Reading a series of minibinder variants against THEM4

The starting design is a 63-residue minibinder that rests its first and third helices against the acyl-coenzyme A thioesterase THEM4 from an unclassified member of candidate division Zixibacteria. Every structure and outcome here is a computed view of the interface, not a lab measurement.

Target sequence, possibly one domain of the protein: MLEVARYSGCFVCGQKNDIGLKARFFFKDGKAVTEYTAEKRFEGYHGVFHGGITATLLDEVMIKALLAKDIYALTVELTVRFHKTVHVGQKLKLTGRVEKSKGRLYVTSGEVTSDDGELVATATGKYLEVKGDMKNKLLESLET

Starting binder: SNNFFSDGDDREILRAMLADLAREMREEGYTEAQVAEAARQVTAAVRRGDFAEVYRIYEHYLF

Predicted complex (target, then binder):
Amino acid sequence: MLEVARYSGCFVCGQKNDIGLKARFFFKDGKAVTEYTAEKRFEGYHGVFHGGITATLLDEVMIKALLAKDIYALTVELTVRFHKTVHVGQKLKLTGRVEKSKGRLYVTSGEVTSDDGELVATATGKYLEVKGDMKNKLLESLET
Amino acid sequence: SNNFFSDGDDREILRAMLADLAREMREEGYTEAQVAEAARQVTAAVRRGDFAEVYRIYEHYLF
Repeated sequence: MLEVARYSGCFVCGQKNDIGLKARFFFKDGKAVTEYTAEKRFEGYHGVFHGGITATLLDEVMIKALLAKDIYALTVELTVRFHKTVHVGQKLKLTGRVEKSKGRLYVTSGEVTSDDGELVATATGKYLEVKGDMKNKLLESLET
Repeated sequence: SNNFFSDGDDREILRAMLADLAREMREEGYTEAQVAEAARQVTAAVRRGDFAEVYRIYEHYLF
């Protein structure tokens, strides 16, 4: 299982972002994976983990499936379906994978399960690969 | 985020995207008139910083 690279200031994976999630991502068997505990500081309604944080984790785990393959991309579209409420303190497992691609275009899927095995949320993503100078700017953001 | 590009990078970004799109479209059998129209659309979208629209144009022609 290989750890996927991080962007130092990223809200989701960045270790330099003191208000961020600091999630770590790994790649195995064609999927990016992460685990995340629904922290109280990201509470929405009382006792409920904010769905927007679940959405940003899904975006990240899906794009990490690209980054693990040395594909640098921008998020173009994120569609999330929330199947079950996530409560503060719940442990989540997220996975993301590439479903199809053509040229610079990537379509991904992601899912979130709770530690009791329930499917909590699903997502699809559309990502546009960047190359040349645009890729170089992303490379500059990588943690050293 | 959509704002990581500087103004000076837009010409190089545009050139690379147009070259890729033209190559892919020719491989799929599109006419030169269709390639030119797609290039015009992508140029306008890139100049607005609208990369969601860039994706949609690519998707229209290539998927």

The binder's helix 3 lies across target strands carrying Val76, Leu105, Lys126 and Leu128. Helix 1 runs from the target's helical Met134 and Lys137 toward its Arg104 and Lys102. Each variant is made from the best design so far, which I call the baseline, and compared with it.

A52F and L62D change two helix 3 residues at the fringe of the interface: Ala52 grazes target Val76, and Leu62 grazes target Lys102. This variant is predicted to bind worse and is dropped. It has no reliable docked arrangement, so contacts cannot explain the loss.

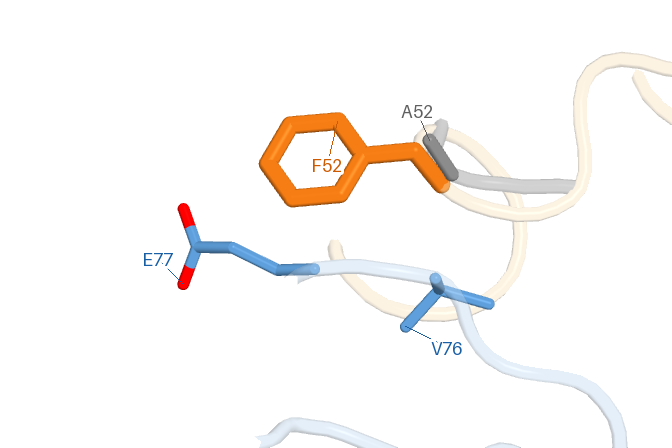
A52F beside target Val76 and Glu77, with the old side chain gray, the new one orange and target residues blue. The close-ups each come from a single predicted structure, whose polar contacts are dashed; the text counts only contacts that most of the models share.

Next come E12N, E28I and Y58R. In helix 1, Glu12 sits near the like-charged target Asp133 and Glu28 forms a salt bridge with target Lys102, while Tyr58 in helix 3 leans on target Arg104 and Leu105. The computed verdict is reduced binding, with no trustworthy placement of the binder. Removing a salt bridge and putting arginine beside arginine could both hurt, but their effects cannot be separated.

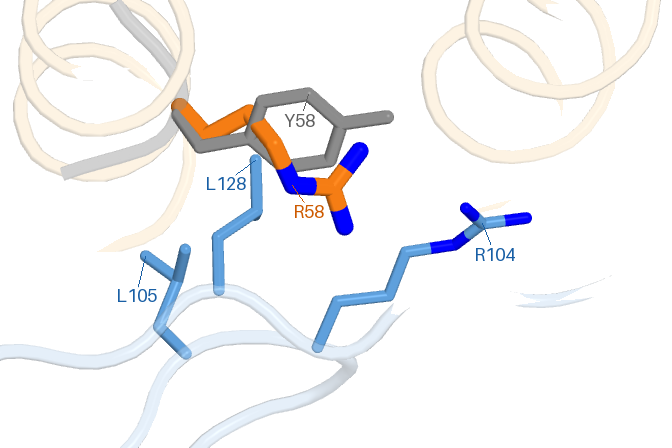
Y58R with target Arg104, Leu105 and Leu128.

F5L shrinks a residue in the binder's N-terminal loop that touches target Leu74 and Met134. With it, the binder likely ranks alongside the baseline in predicted binding, so Phe5 stays. Leucine loses Leu74 but keeps Met134, which seems to be enough at this stage.

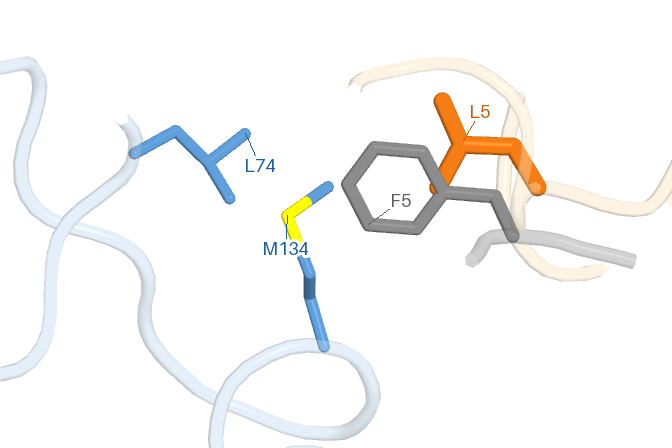
F5L with target Leu74 and Met134.

Y55E and E59D alter helix 3, where Tyr55 nestles among target Val76, Leu105, Lys126, Tyr127 and Leu128, and Glu59 pairs with target Lys126. The modelled interface is plausibly less stable, and the binder cannot be placed with confidence. A carboxylate is probably a poor substitute for a ring on this largely nonpolar patch, and the shorter aspartate may struggle to reach the lysine.

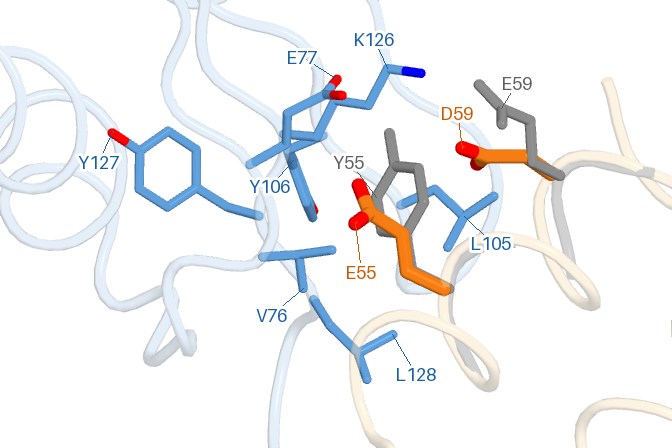
Y55E and E59D laid onto the earlier design's pose, near target Val76, Leu105, Lys126 and Leu128.

I13M and Y58M replace Ile13 in helix 1, which touches target Met134, and Tyr58, which lies against target Arg104 and Leu105. This variant is predicted to bind far better and becomes the baseline. Met58 keeps both neighbors, while Met13 has no consistent contact. Binder Met17 gains target Arg104, and binder Phe5 loses target Leu74. A flexible methionine may fit position 58 better than a rigid ring, but neither mutation is isolated, and the contacts do not explain so large a gain.

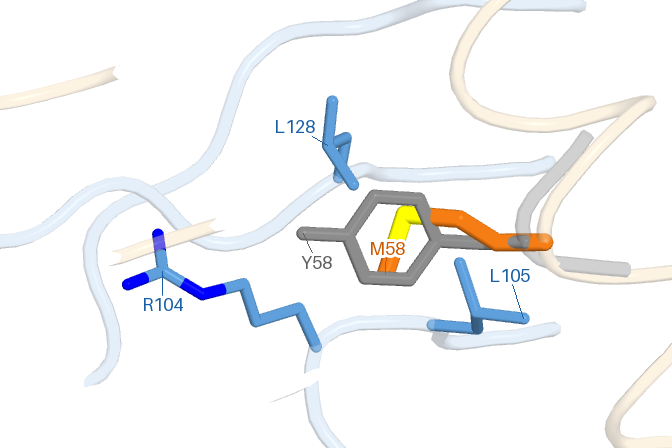
Y58M with target Arg104, Leu105 and Leu128.

D9M, A16D and M17V all fall in helix 1. Asp9 forms a salt bridge with target Lys137 while sitting near target Asp133; Ala16 brushes target Arg104, and Met17 rests against it. The prediction is reduced binding, and the baseline stands. Met9 now touches target Met134, Val17 keeps Arg104, and binder Val54 loses target Leu128. Asp16 hardly reaches Arg104, so the variant may be giving up one salt bridge without earning another.

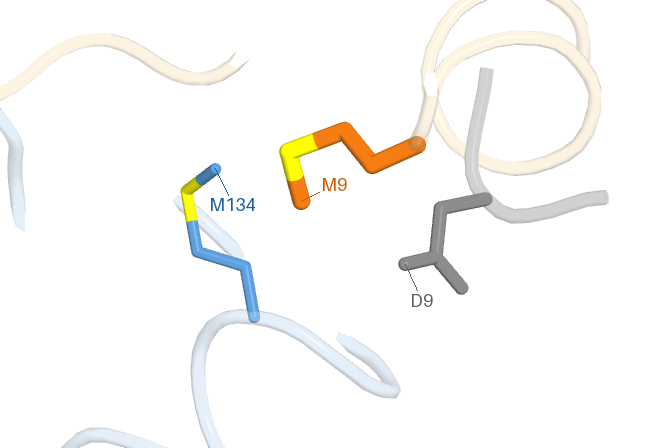
D9M near target Met134, with the old binder laid onto the new pose.

F5V, E59K and F63K involve both ends of the binder. Phe5 touches target Met134, Glu59 pairs with target Lys126, and the terminal Phe63 covers target Lys100, Ser101, Lys102, Leu105 and Val107. With these mutations, the binder likely ranks far below the baseline in predicted binding. Val5 keeps Met134, but Lys59 trades the salt bridge for contact with Leu105, Lys63 finds no lasting partner, and binder Tyr55 loses target Leu128. Two new positive charges probably suit this lysine-rich surface poorly, especially at the cost of a well-seated ring.

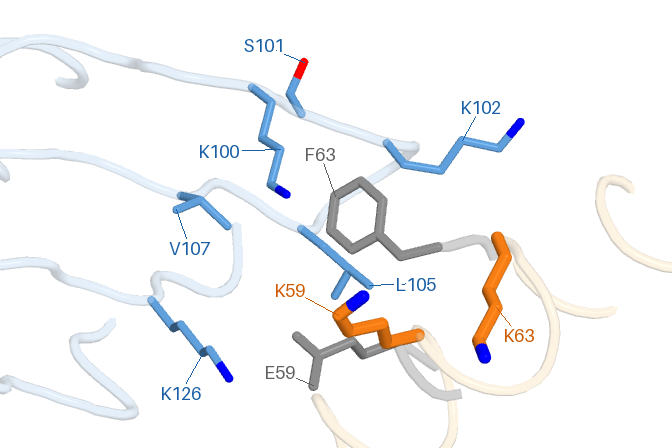
F63K and E59K with target Lys100, Lys102, Leu105, Val107 and Lys126.

E24D, E59K and F63R change the same Glu59 and Phe63, along with Glu24 in helix 1, which skims target Gly103. The modelled interface is plausibly far less stable. Asp24 still skims Gly103, while Lys59 and Arg63 only graze target Leu105 and Lys102, respectively. Binder Phe5 regains target Leu74, but Tyr55 loses both target Leu128 and a hydrogen bond to the backbone of target Tyr106. Lost packing and charge repulsion are again the likely causes.

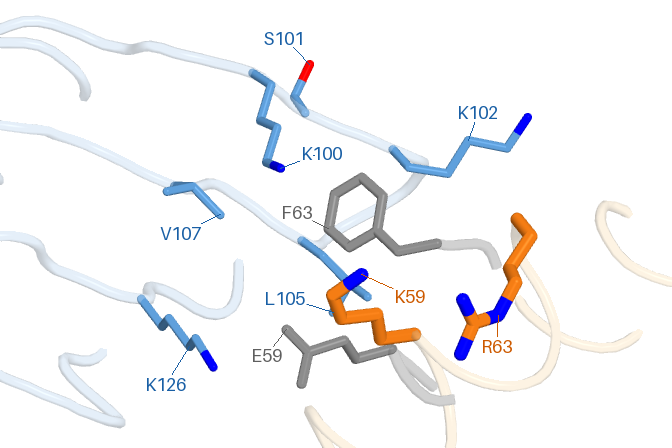
F63R and E59K with target Lys100, Lys102, Leu105, Val107 and Lys126.

D9M and M17V return, this time with M13F. In the baseline, Asp9 pairs with target Lys137, Met17 touches target Arg104, and Met13 has no regular partner. This variant is predicted to bind better, and all three mutations carry forward. Phe13 reaches target Leu128 and Met134, Met9 lies against target Asp133 and Lys137, and Val17 keeps Arg104. Binder Phe4 and Phe5 pick up target Lys137 and Leu74, respectively, and Glu12 hydrogen bonds to the backbone of target Asp133, although binder Asp20 loses its salt bridge with target Lys131. The earlier helix 1 variant differs only in having Met13 and Asp16, so the reversal traces to those two positions. A ring spanning two nonpolar target residues is an appealing explanation, but keeping Ala16 may matter too.

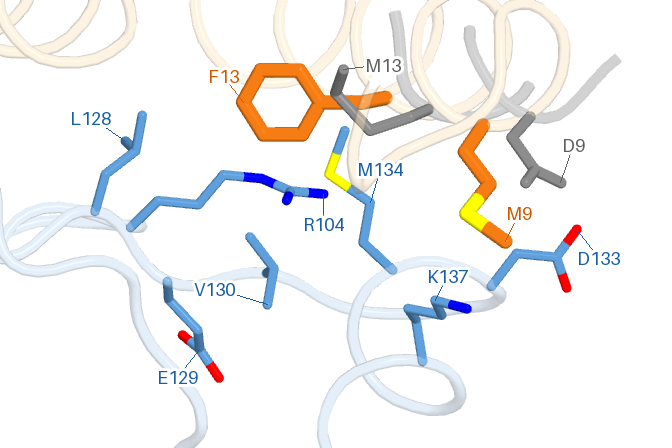
M13F and D9M with target Leu128, Asp133, Met134 and Lys137.

D10M changes a helix 1 aspartate that only just reaches target Met134. The computed verdict is improved binding, making this the new baseline. Met10 settles against Met134, with no other contact changes. Here a single mutation earns the credit, probably because a nonpolar chain suits the target's methionine better than a carboxylate that prefers water.

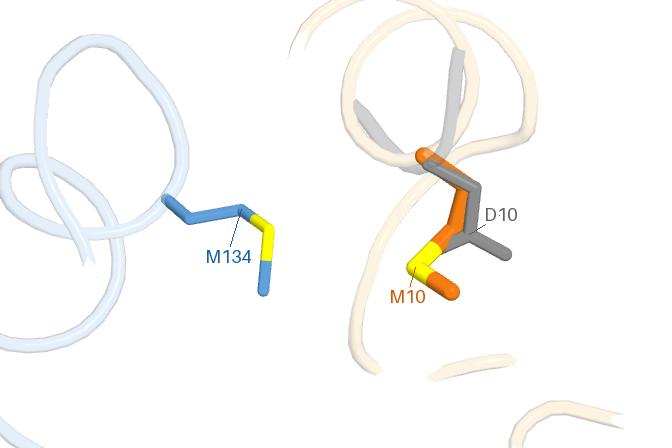
D10M with target Met134.

M9Y, E24F and F51S come together. Met9 touches target Lys137, Glu24 skims target Gly103, and Phe51 in helix 3 contacts target Leu74, Leu128 and Met134. The resulting binder likely ranks far below the baseline in predicted binding. Tyr9 meets target Asp133 and Met134, and Phe24 meets target Lys102 and Gly103, but Ser51 only brushes target Val76 and Leu128. Among other shifts, binder Glu28 loses its salt bridge to Lys102. I suspect the hole left by Phe51 in the nonpolar cluster, though no variant tests it alone.

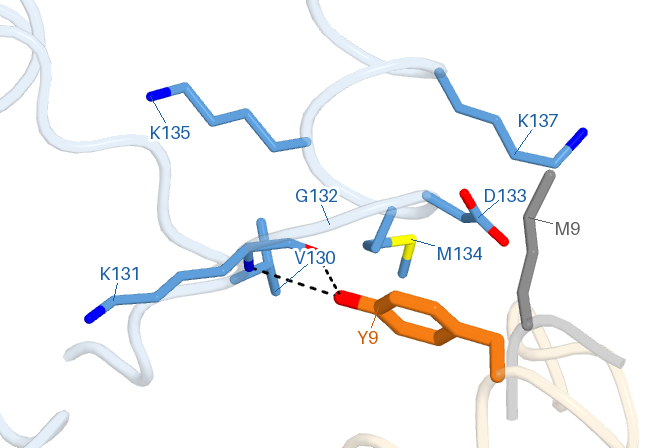
M9Y with target Asp133, Met134 and Lys137.

D7P, M9E and F63M replace Asp7, which has no lasting target contact in helix 1, Met9 beside target Lys137, and Phe63 over target Lys100, Ser101, Lys102 and Leu105. The modelled interface is plausibly as stable as before, and the baseline stays. Pro7 also lacks a partner, Glu9 forms a salt bridge with Lys137, and Met63 keeps all of the ring's neighbors except Lys100. Barring effects that cancel, position 9 accepts either packing or charge pairing, and position 63 need not be aromatic.

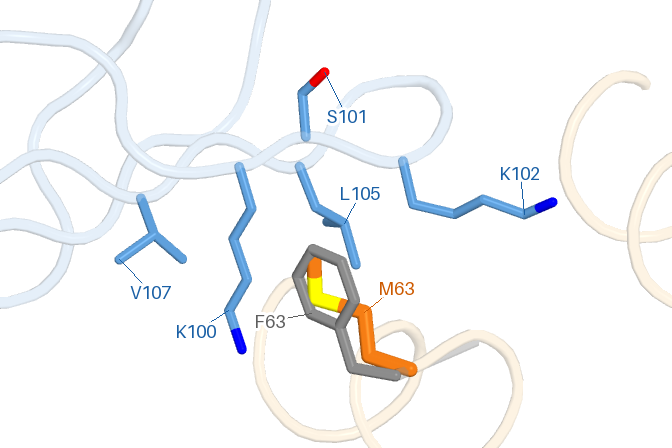
F63M with target Lys100, Ser101, Lys102, Leu105 and Val107.

Y55F is paired with that same F63M. Tyr55 touches target Val76, Leu105, Lys126 and Tyr127 and hydrogen bonds to the backbone of target Tyr106. This variant is predicted to bind about as well and is not adopted. Phe55 loses the hydrogen bond but keeps the packing and adds target Leu128, while Met63 covers the old site plus target Val107. The ring at position 55 seems to matter more than its hydroxyl.

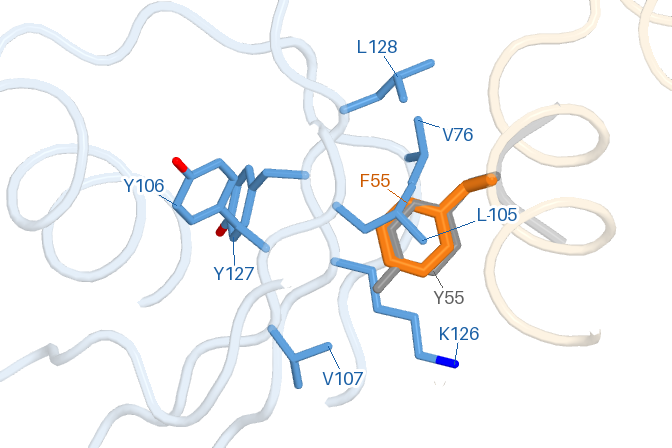
Y55F with target Val76, Leu105, Tyr106, Lys126, Tyr127 and Leu128.

D20R reverses the charge of a helix 1 residue that forms a salt bridge with target Arg104. The predicted verdict is reduced binding. Arg20 merely grazes target Gly103, and binder Val17 also loses Arg104. The simplest reading is that an attraction has become a repulsion, disturbing the packing next door.

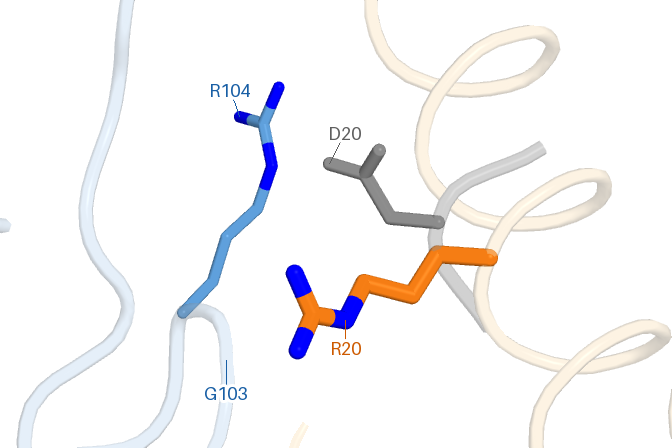
D20R with target Gly103 and Arg104.

E24D, now alone, shortens the binder glutamate that skims target Gly103. With it, the binder likely ranks alongside the baseline in predicted binding, so Glu24 stays. Asp24 makes only glancing contact with target Lys102 and Gly103, and binder Glu28 gains packing against Lys102. This suggests that E59K and F63R drove the earlier loss involving E24D, although the baseline has since changed.

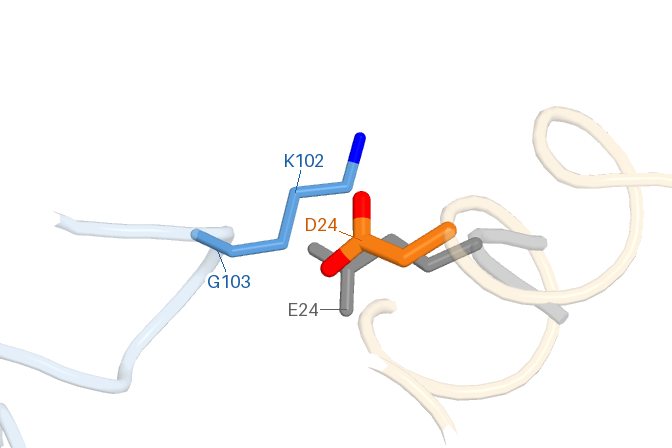
E24D with target Lys102 and Gly103.

F5L and F63A trim a ring at each end of the binder. Phe5 now touches target Leu74, Met134, Lys137 and Leu138, and Phe63 covers target Lys100, Ser101, Lys102 and Leu105. The modelled interface is plausibly less stable. Leu5 keeps only Met134, and Ala63 makes no dependable contact. Since F5L was neutral earlier, F63A is the natural suspect, but Phe5 has more to lose in this baseline, so both may contribute.

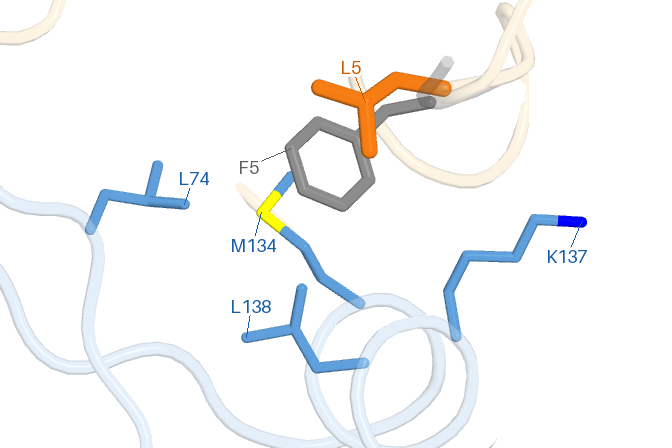
F5L with target Leu74, Met134, Lys137 and Leu138.

The best design overall is the baseline reached with D10M. Relative to the start it carries D9M, D10M, I13F, M17V and Y58M, and it is predicted to bind far better, with a confidently modelled interface.

Final binder: SNNFFSDGMMREFLRAVLADLAREMREEGYTEAQVAEAARQVTAAVRRGDFAEVYRIMEHYLF

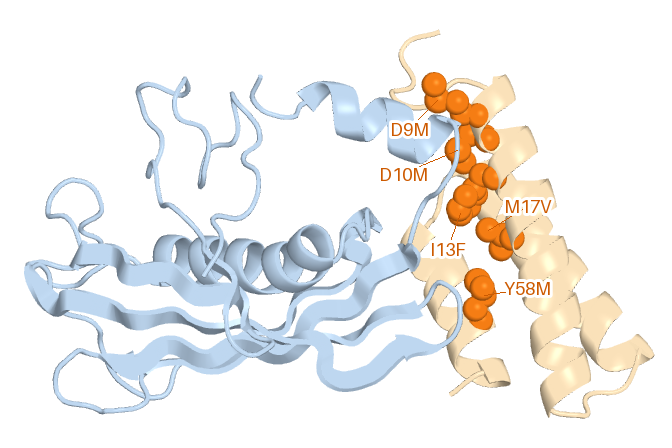
The whole final complex, with the target pale blue, the binder pale orange and side chains that differ from the start as orange spheres.

For this target, the predictions favor a nonpolar center with acidic residues around it. Binder Phe5, Met10, Phe13 and Phe51 gather on the patch formed by target Leu74, Leu128 and Met134. Around target Leu105, the favored arrangement is an aromatic ring at binder position 55, methionine at 58 (tested only alongside another mutation), and a large nonpolar side chain such as phenylalanine or methionine at 63. Binder Asp20, Glu28 and Glu59 pair with target Arg104, Lys102 and Lys126, respectively, with the most direct evidence for Asp20. There appears to be room for methionine or glutamate at binder position 9 and either acid at 24. The predictions disfavor positive charge at binder position 20 and, judging from combined mutations, at 58, 59 and 63, as well as small or polar replacements for the rings at 51, 55 and 63.